The starting design is a 66-residue minibinder whose two helices lie against a largely helical face of its target, a type I restriction modification DNA specificity domain-containing protein from Eubacteriales.

Target sequence: MADGKLHCLDDQLSFELPEGWEWCNLSMIGTTNIGLTYRPTDITANGIMVLRSCNIVNDQIDLNDLVRVETTIRENQFAQENDILICARNGSRALVGKCALIPSLGEPASFGAFMAIYRTEYFSYIVHYLRSTFFRSVFNDGNSTTINQLTQDMLKRAIVPFPPLAEQHRIVAAIEAALYELNRIEKSLS

Starting design: QAEKIAEELIKLLKKLIKEFGKNNFAFHMYFKDIYKRVKKLFKKIKKKKSKGEEEDEEEEILEIFQ

Co-folded model of the target and the binder:
């Protein structure tokens, strides 16, 4: 709680969590892994798919532009259903931090070196935390310097306000219902 | 038509208030961006908006989340 990031965010918020909520960091409730490094000569039509930044479109996994590789892939470089795929590094700073839950893909998949995964049993809640302005302040602070990389250490140290499971479900349901209706209304106006 | 969209936006905000109206922390953590998008939509339809009860509700609700 002594880090300056929390103090900056709480200038506009209550410093106290609601009853039953706790601060934890992401390393306490899940694991992170860095993606696969491969060479252009590893690319092959029959290889293992490798998820990259272009495979996150509108907060969802999109497989229209897919790379496949044949190379050694370590066990922790395989993606699993409900992993949160995160763009950890990108030449376009606005894209750093974009993320999506990985659905059942029907085949093995890895993820690229500029990507990370976060693996947690609380994925439904955490994916929305990672999209929140609160989390985004970690690498888009009020200084003139914008970071272009979300490191493994930054991800592990990120603090999350962690409610009881029932409250997580209630929050997730409300967020998703609101986004569904809002997206529908916005589309009807354009 | 603008009145129907305004009704849908008010219903959306009322659901959020029902779920989180006594917990400003949860609102600021997770719904601030949704709220900003709602405000933008209200401004967009303001030119087509009929007068009446819905207008008063819109202003009251929008002020709650500032």
């Amino acid at each position: 709680m002594a880090d300056g990031k929390l103090h900056c965010l709480d200038d506009q918020l209550s410093f106290e969590l609601p009853e039953g909520w706790e601060w934890c960091n992401l390393s306490m409730i899940g694991t992170t892994n860095i993606g696969l490094t491969y060479r252009p000569t590893d690319i092959t039509a029959n290889g293992i798919m490798v998820l990259r930044s272009c495979n996150i479109v509108n907060d969802q996994i999109d497989l229209n532009d897919l790379v496949r590789v044949e190379t050694t892939i370590r066990e922790n470089q395989f993606a699993q259903e409900n992993d949160i795929l995160i763009c950890a590094r990108n030449g376009s700073r606005a894209l750093v931090g974009k993320c999506a839950l990985i659905p059942s893909l029907g085949e093995p998949a890895s993820f690229g070196a500029f990507m990370a995964i976060y693996r947690t049993e609380y994925f439904s809640y955490i994916v929305h935390y990672l999209r929140s302005t609160f989390f985004r302040s970690v690498f888009n602070d009020g200084n003139s310097t914008t970071i272009n990389q979300l490191t493994q250490d930054m991800l592990k140290r990120a603090i999350v306000p962690f409610p009881p499971l029932a409250e997580q479900h209630r929050i997730v349901a409300a967020i998703e219902a609101a986004l569904y209706e809002l997206n529908r209304i916005e589309k009807s106006l354009s | 038509q603008a009145e129907k969209i305004a009704e849908e936006l008010i219903k959306l905000l009322k659901k959020l208030i029902k779920e989180f109206g006594k917990n400003n922390f949860a609102f600021h953590m997770y719904f601030k961006d949704i709220y900003k998008r709602v405000k933008k939509l209200f401004k967009k339809i303001k030119k087509k908006k009929s007068k009446g009860e819905e207008e008063d509700e819109e202003e009251e609700i929008l002020e709650i989340f500032q």

The binder's first helix runs along the target from Arg170 to Leu189. Its second follows the same stretch and also reaches the loops around Trp21 and the helical residues from Tyr125 to Phe134. Each trial makes one mutation in the incumbent, the best design so far. All structures and binding changes here are computed predictions, not experimental observations.

## Trial 1: E19S

The binder's Glu19 forms a salt bridge and a backbone hydrogen bond with target Arg170. Is the E19S variant predicted to bind worse?

No, about equally. Serine keeps the backbone bond and gives up the salt bridge, which therefore seems dispensable. The starting design remains the incumbent.

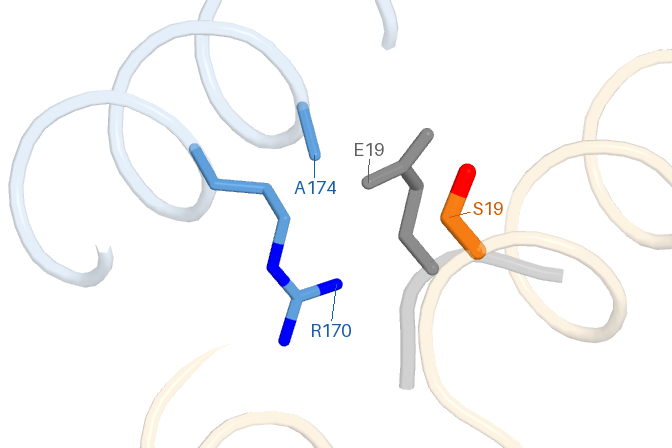
E19S near target Arg170 and Ala174, with the old side chain gray, the new one orange and target residues blue. The close-ups each come from a single predicted structure, whose polar contacts are dashed; some don't hold up in repeat predictions, and the text doesn't count them.

## Trial 2: M29V

Met29, on the binder's second helix, rests against target Phe134 and Pro161. What consequence does M29V have for predicted binding?

It becomes stronger, and M29V is carried forward. Valine touches target Tyr129 and Phe134, while binder Asp33 settles against target Thr133. A short, branched side chain may fit this hydrophobic patch more easily than flexible methionine.

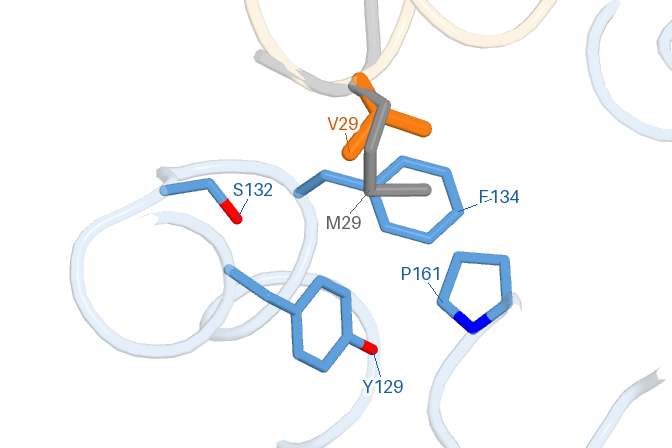
M29V with target Tyr129, Phe134 and Pro161.

## Trial 3: F25P

Near the start of that helix, binder Phe25 meets target Phe15, Leu17, Pro18, Trp21, Trp23 and Pro161. Would F25P be a gain or a loss in modelled binding?

A gain, and it joins the incumbent. Proline lets go of Trp23 and Pro161 but keeps the rest, and binder Asn24 gains a hydrogen bond to target Glu167. Proline often suits a helix's first turn, and its compact ring may let this end seat better.

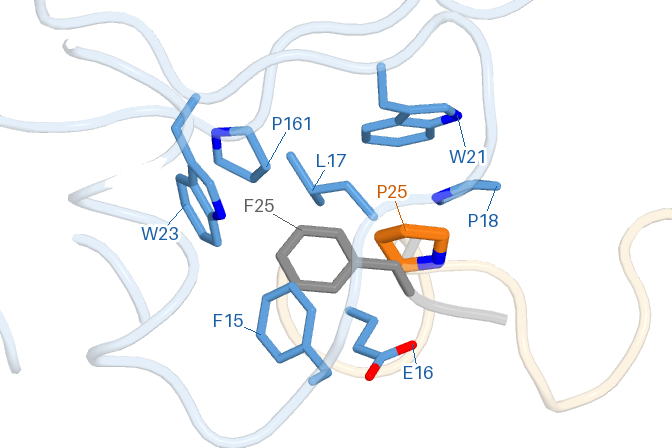
F25P among target Phe15, Leu17, Pro18 and Trp21.

## Trial 4: R37Y

The binder's Arg37 lies on target Leu182, hydrogen-bonds to Asn183 and forms a salt bridge with Glu186. Would R37Y be expected to help or hurt the interaction?

Hurt, by a wide margin, so the incumbent stays. Tyrosine touches Leu182 and hydrogen-bonds to Glu186, but the charge pairing and the Asn183 bond disappear, and the first helix's contacts shift. A neutral ring probably cannot replace arginine's long, charged reach.

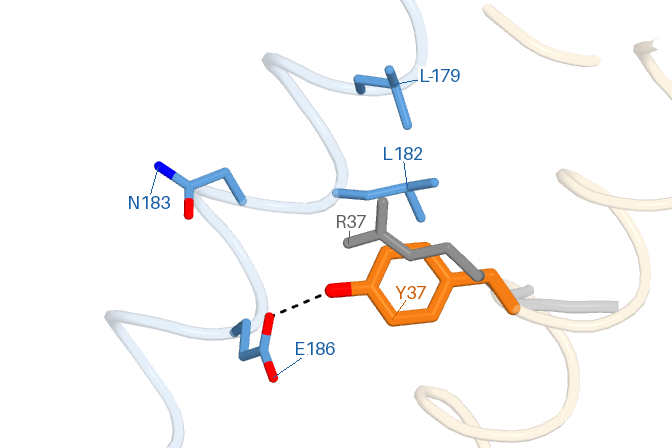
R37Y beside target Leu182, Asn183 and Glu186.

## Trial 5: Y30F

The binder's Tyr30 nestles among target Tyr125, His128, Tyr129, Ile171 and Ile175, hydrogen-bonding to Tyr125. Is the Y30F variant expected to bind worse?

No, much the same, and tyrosine stays. Phenylalanine keeps those neighbors without the hydrogen bond, suggesting that the hydroxyl adds little.

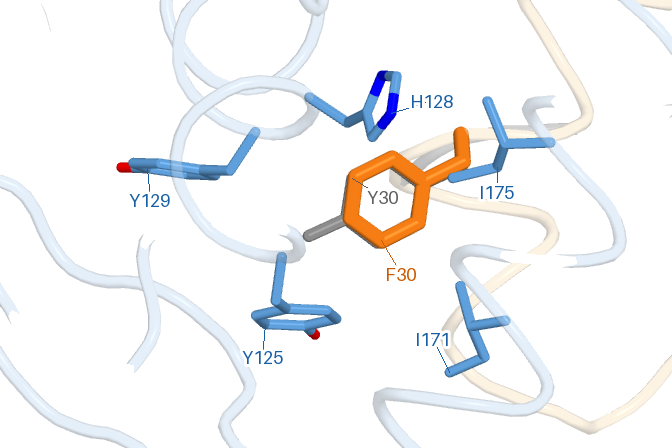
Y30F among target Tyr125, His128, Tyr129, Ile171 and Ile175.

## Trial 6: P25I

The incumbent's Pro25 sits against target Phe15, Leu17, Pro18 and Trp21. What does P25I do to predicted binding?

It weakens it, so proline remains. Isoleucine also reaches target Trp23 and Pro161, as phenylalanine did, but binder Asn24 loses its bond to target Glu167. The local backbone shape may matter more here than covering extra surface.

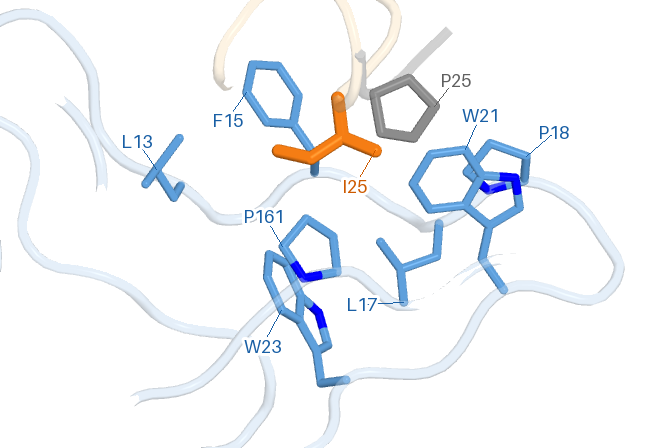
P25I with target Phe15, Trp21, Trp23 and Pro161.

## Trial 7: V29M

In the incumbent, Val29 now contacts target Tyr129, Phe134 and Pro161. Would V29M be a gain or a loss for computed binding?

A loss, and valine is retained. Methionine touches the same residues, while binder Pro25 slips off target Leu17. The contacts explain little, but both comparisons at this position favor the compact side chain.

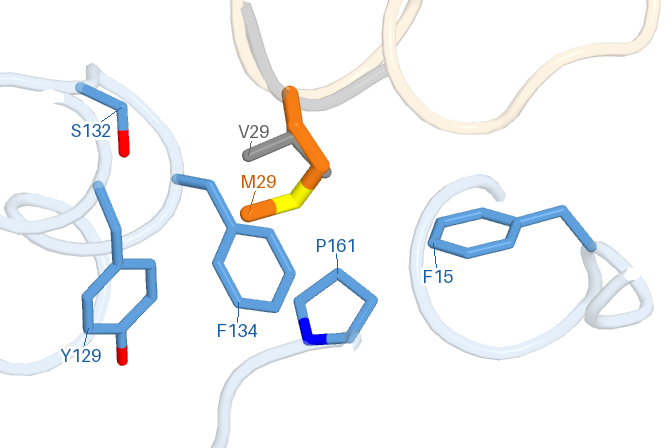
V29M beside target Tyr129, Phe134 and Pro161.

## Trial 8: K48L

Lys48, far along the binder's second helix, has no lasting contact with the target. Is K48L predicted to help or hurt?

Help, and the incumbent takes it on. Leucine only grazes target Leu189, while binder Leu41 gains contact with target Ile185. It may steady the helix or extend its hydrophobic face, though so light a touch leaves the reason uncertain.

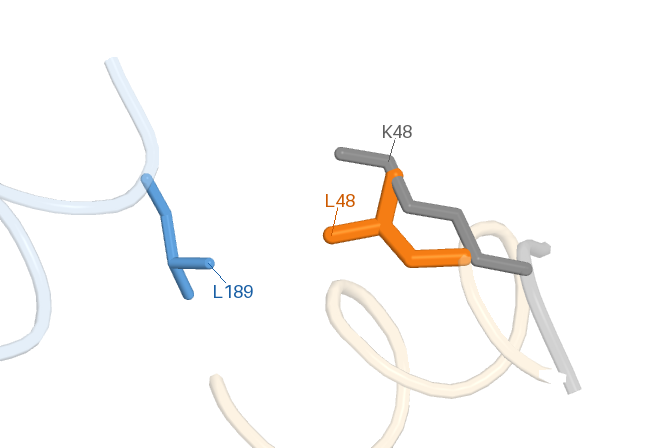
K48L near target Leu189.

## Trial 9: R37Y

With Leu48 in place, binder Arg37 still engages target Leu182, Asn183 and Glu186. In this setting, is the R37Y variant predicted to bind worse?

Yes, far worse, and arginine stays. Tyrosine lies against Leu182 and Glu186 and hydrogen-bonds to the latter, but again the salt bridge and the Asn183 bond vanish. The repeat supports the inference that arginine's polar network matters.

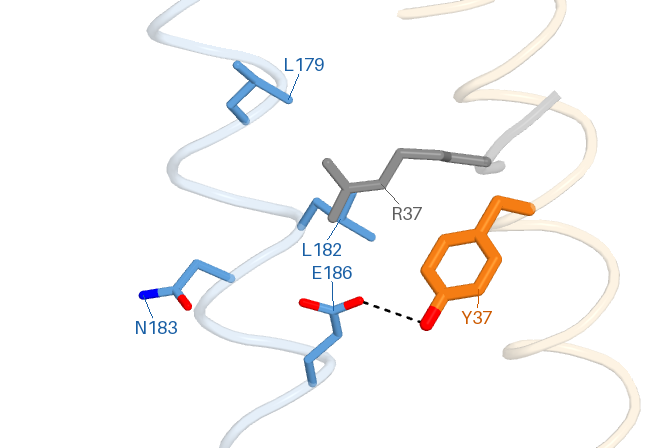
R37Y with target Leu182, Asn183 and Glu186.

## Trial 10: F20L

Phe20, at the end of the binder's first helix, covers target Arg170, Ile171 and Ala174. What consequence does F20L have for modelled binding?

It becomes much weaker, and the mutation is dropped. Of those partners leucine keeps only Ile171, and new contacts from binder Leu12 and Leu16 do not compensate. A broad, flat ring is probably needed to span the surface beside little Ala174.

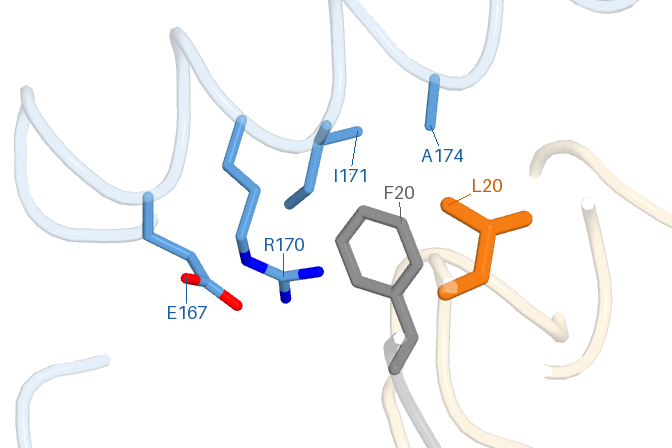
F20L against target Arg170, Ile171 and Ala174.

## Trial 11: K47R

Lys47, on the binder's second helix, makes no consistent contact with the target. Would K47R be a gain or a loss in predicted binding?

Neither, so lysine stays. Arginine keeps the positive charge and finds no partner either, which likely leaves the interface undisturbed.

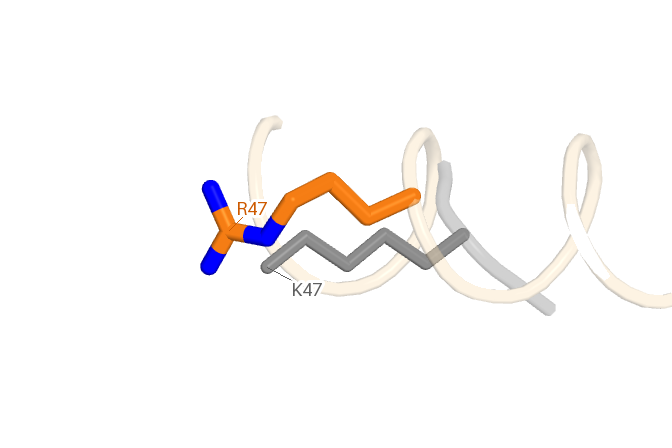
K47R, with no target residue close enough to be drawn.

## Trial 12: N24E

In the loop between the binder's helices, Asn24 hydrogen-bonds to target Glu167. Would N24E be expected to help or hurt?

Hurt, and asparagine is kept. Glutamate touches target Phe15 but loses the hydrogen bond. It cannot donate one as asparagine's amide can, and its negative charge may be repelled by Glu167.

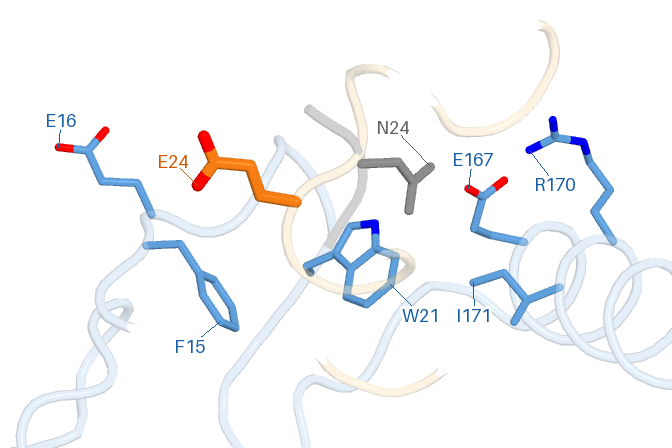
N24E near target Phe15 and Glu167.

## Trial 13: E8R

Glu8, on the binder's first helix, forms a salt bridge with target Arg184. Is the E8R variant predicted to bind worse?

No, about as well, and the incumbent stands. Arginine pairs with target Glu181 and leans on Ile185, but brings its positive charge close to Arg184. These effects may roughly cancel.

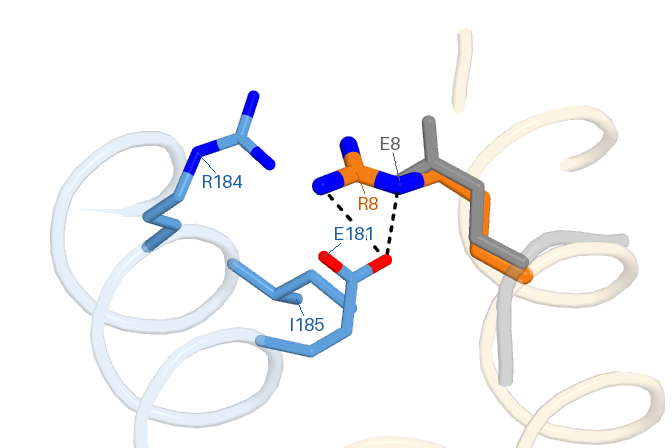
E8R among target Glu181, Arg184 and Ile185.

## Trial 14: E8M

The binder's Glu8 is thus still paired with target Arg184. What consequence does E8M have for computed binding?

Essentially none, so glutamate remains. Methionine trades the salt bridge for contact with target Ile185. With negative, positive and nonpolar side chains faring alike, this position appears tolerant.

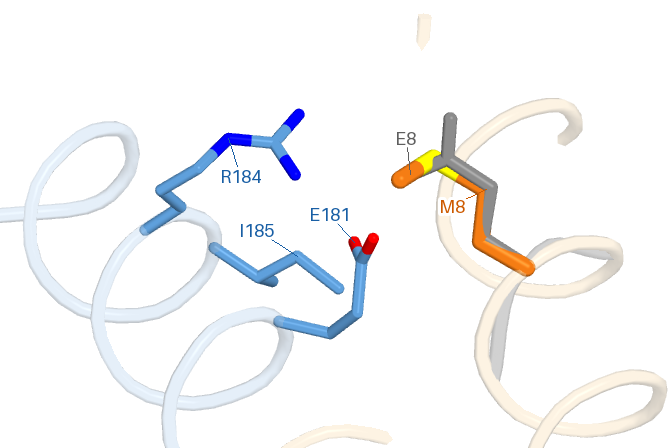
E8M with target Glu181, Arg184 and Ile185.

## Trial 15: Y30L

The ring of binder Tyr30 bridges target Tyr125, His128 and Tyr129 on one side and Ile171 and Ile175 on the other. Would Y30L be a gain or a loss for predicted binding?

A large loss, and tyrosine stays. Leucine holds the first group but misses both isoleucines. Since phenylalanine is tolerated, the pocket seems to need an aromatic ring's size and reach.

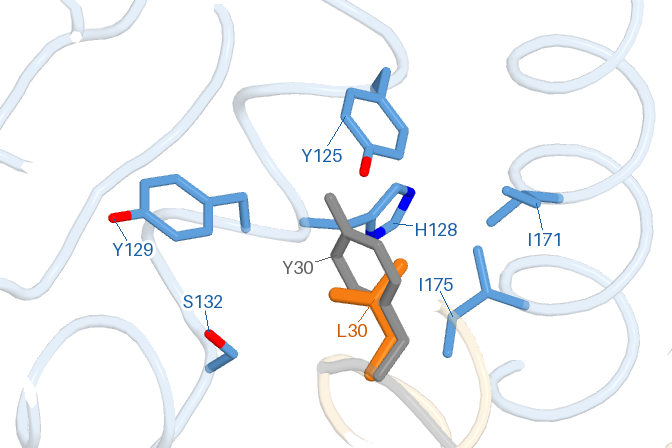
Y30L among target Tyr125, His128, Tyr129, Ile171 and Ile175.

## Trial 16: K32Q

Lys32, on the binder's second helix, just brushes target Gln12. Is K32Q predicted to help or hurt the interaction?

Neither, really, and the incumbent is unchanged. Glutamine makes no sustained contact, so that faint touch probably contributes little.

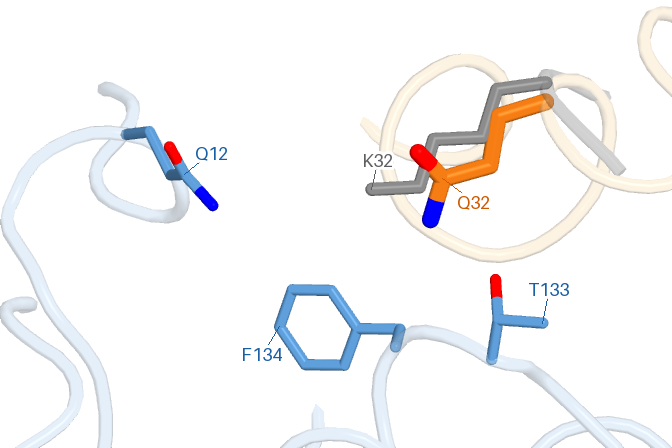
K32Q near target Gln12, Thr133 and Phe134.

## What this target wants

The best design carries M29V, F25P and K48L. Its modelled interface is confident, and it is predicted to bind far better than the starting design.

Final design: QAEKIAEELIKLLKKLIKEFGKNNPAFHVYFKDIYKRVKKLFKKIKKLKSKGEEEDEEEEILEIFQ

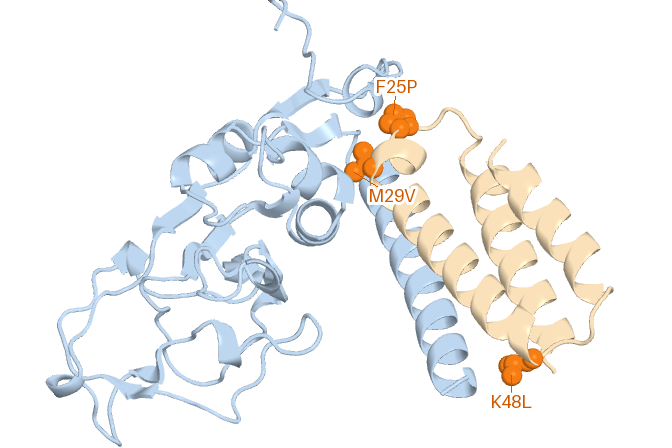
The final complex, with the target pale blue, the binder pale orange and the side chains changed from the start as orange spheres.

The predictions favor aromatic rings at binder positions 20 and 30: phenylalanine over target Ile171 and Ala174, and tyrosine or phenylalanine between target Tyr125 and Ile175. They favor Arg37 facing target Asn183 and Glu186, and the neutral amide of Asn24 facing target Glu167. Compact side chains do best at 25 and 29, with proline beside target Trp21 and valine beside target Phe134. Leucine is preferred to lysine at 48, near target Leu189.

Binder positions 8, 19, 32 and 47 tolerate the substitutions tried, so not every salt bridge deserves protecting. The changes to avoid, on these predictions, are leucine at 20 or 30, tyrosine at 37, glutamate at 24, and bulkier side chains at 25 or 29, even when they touch more of the target.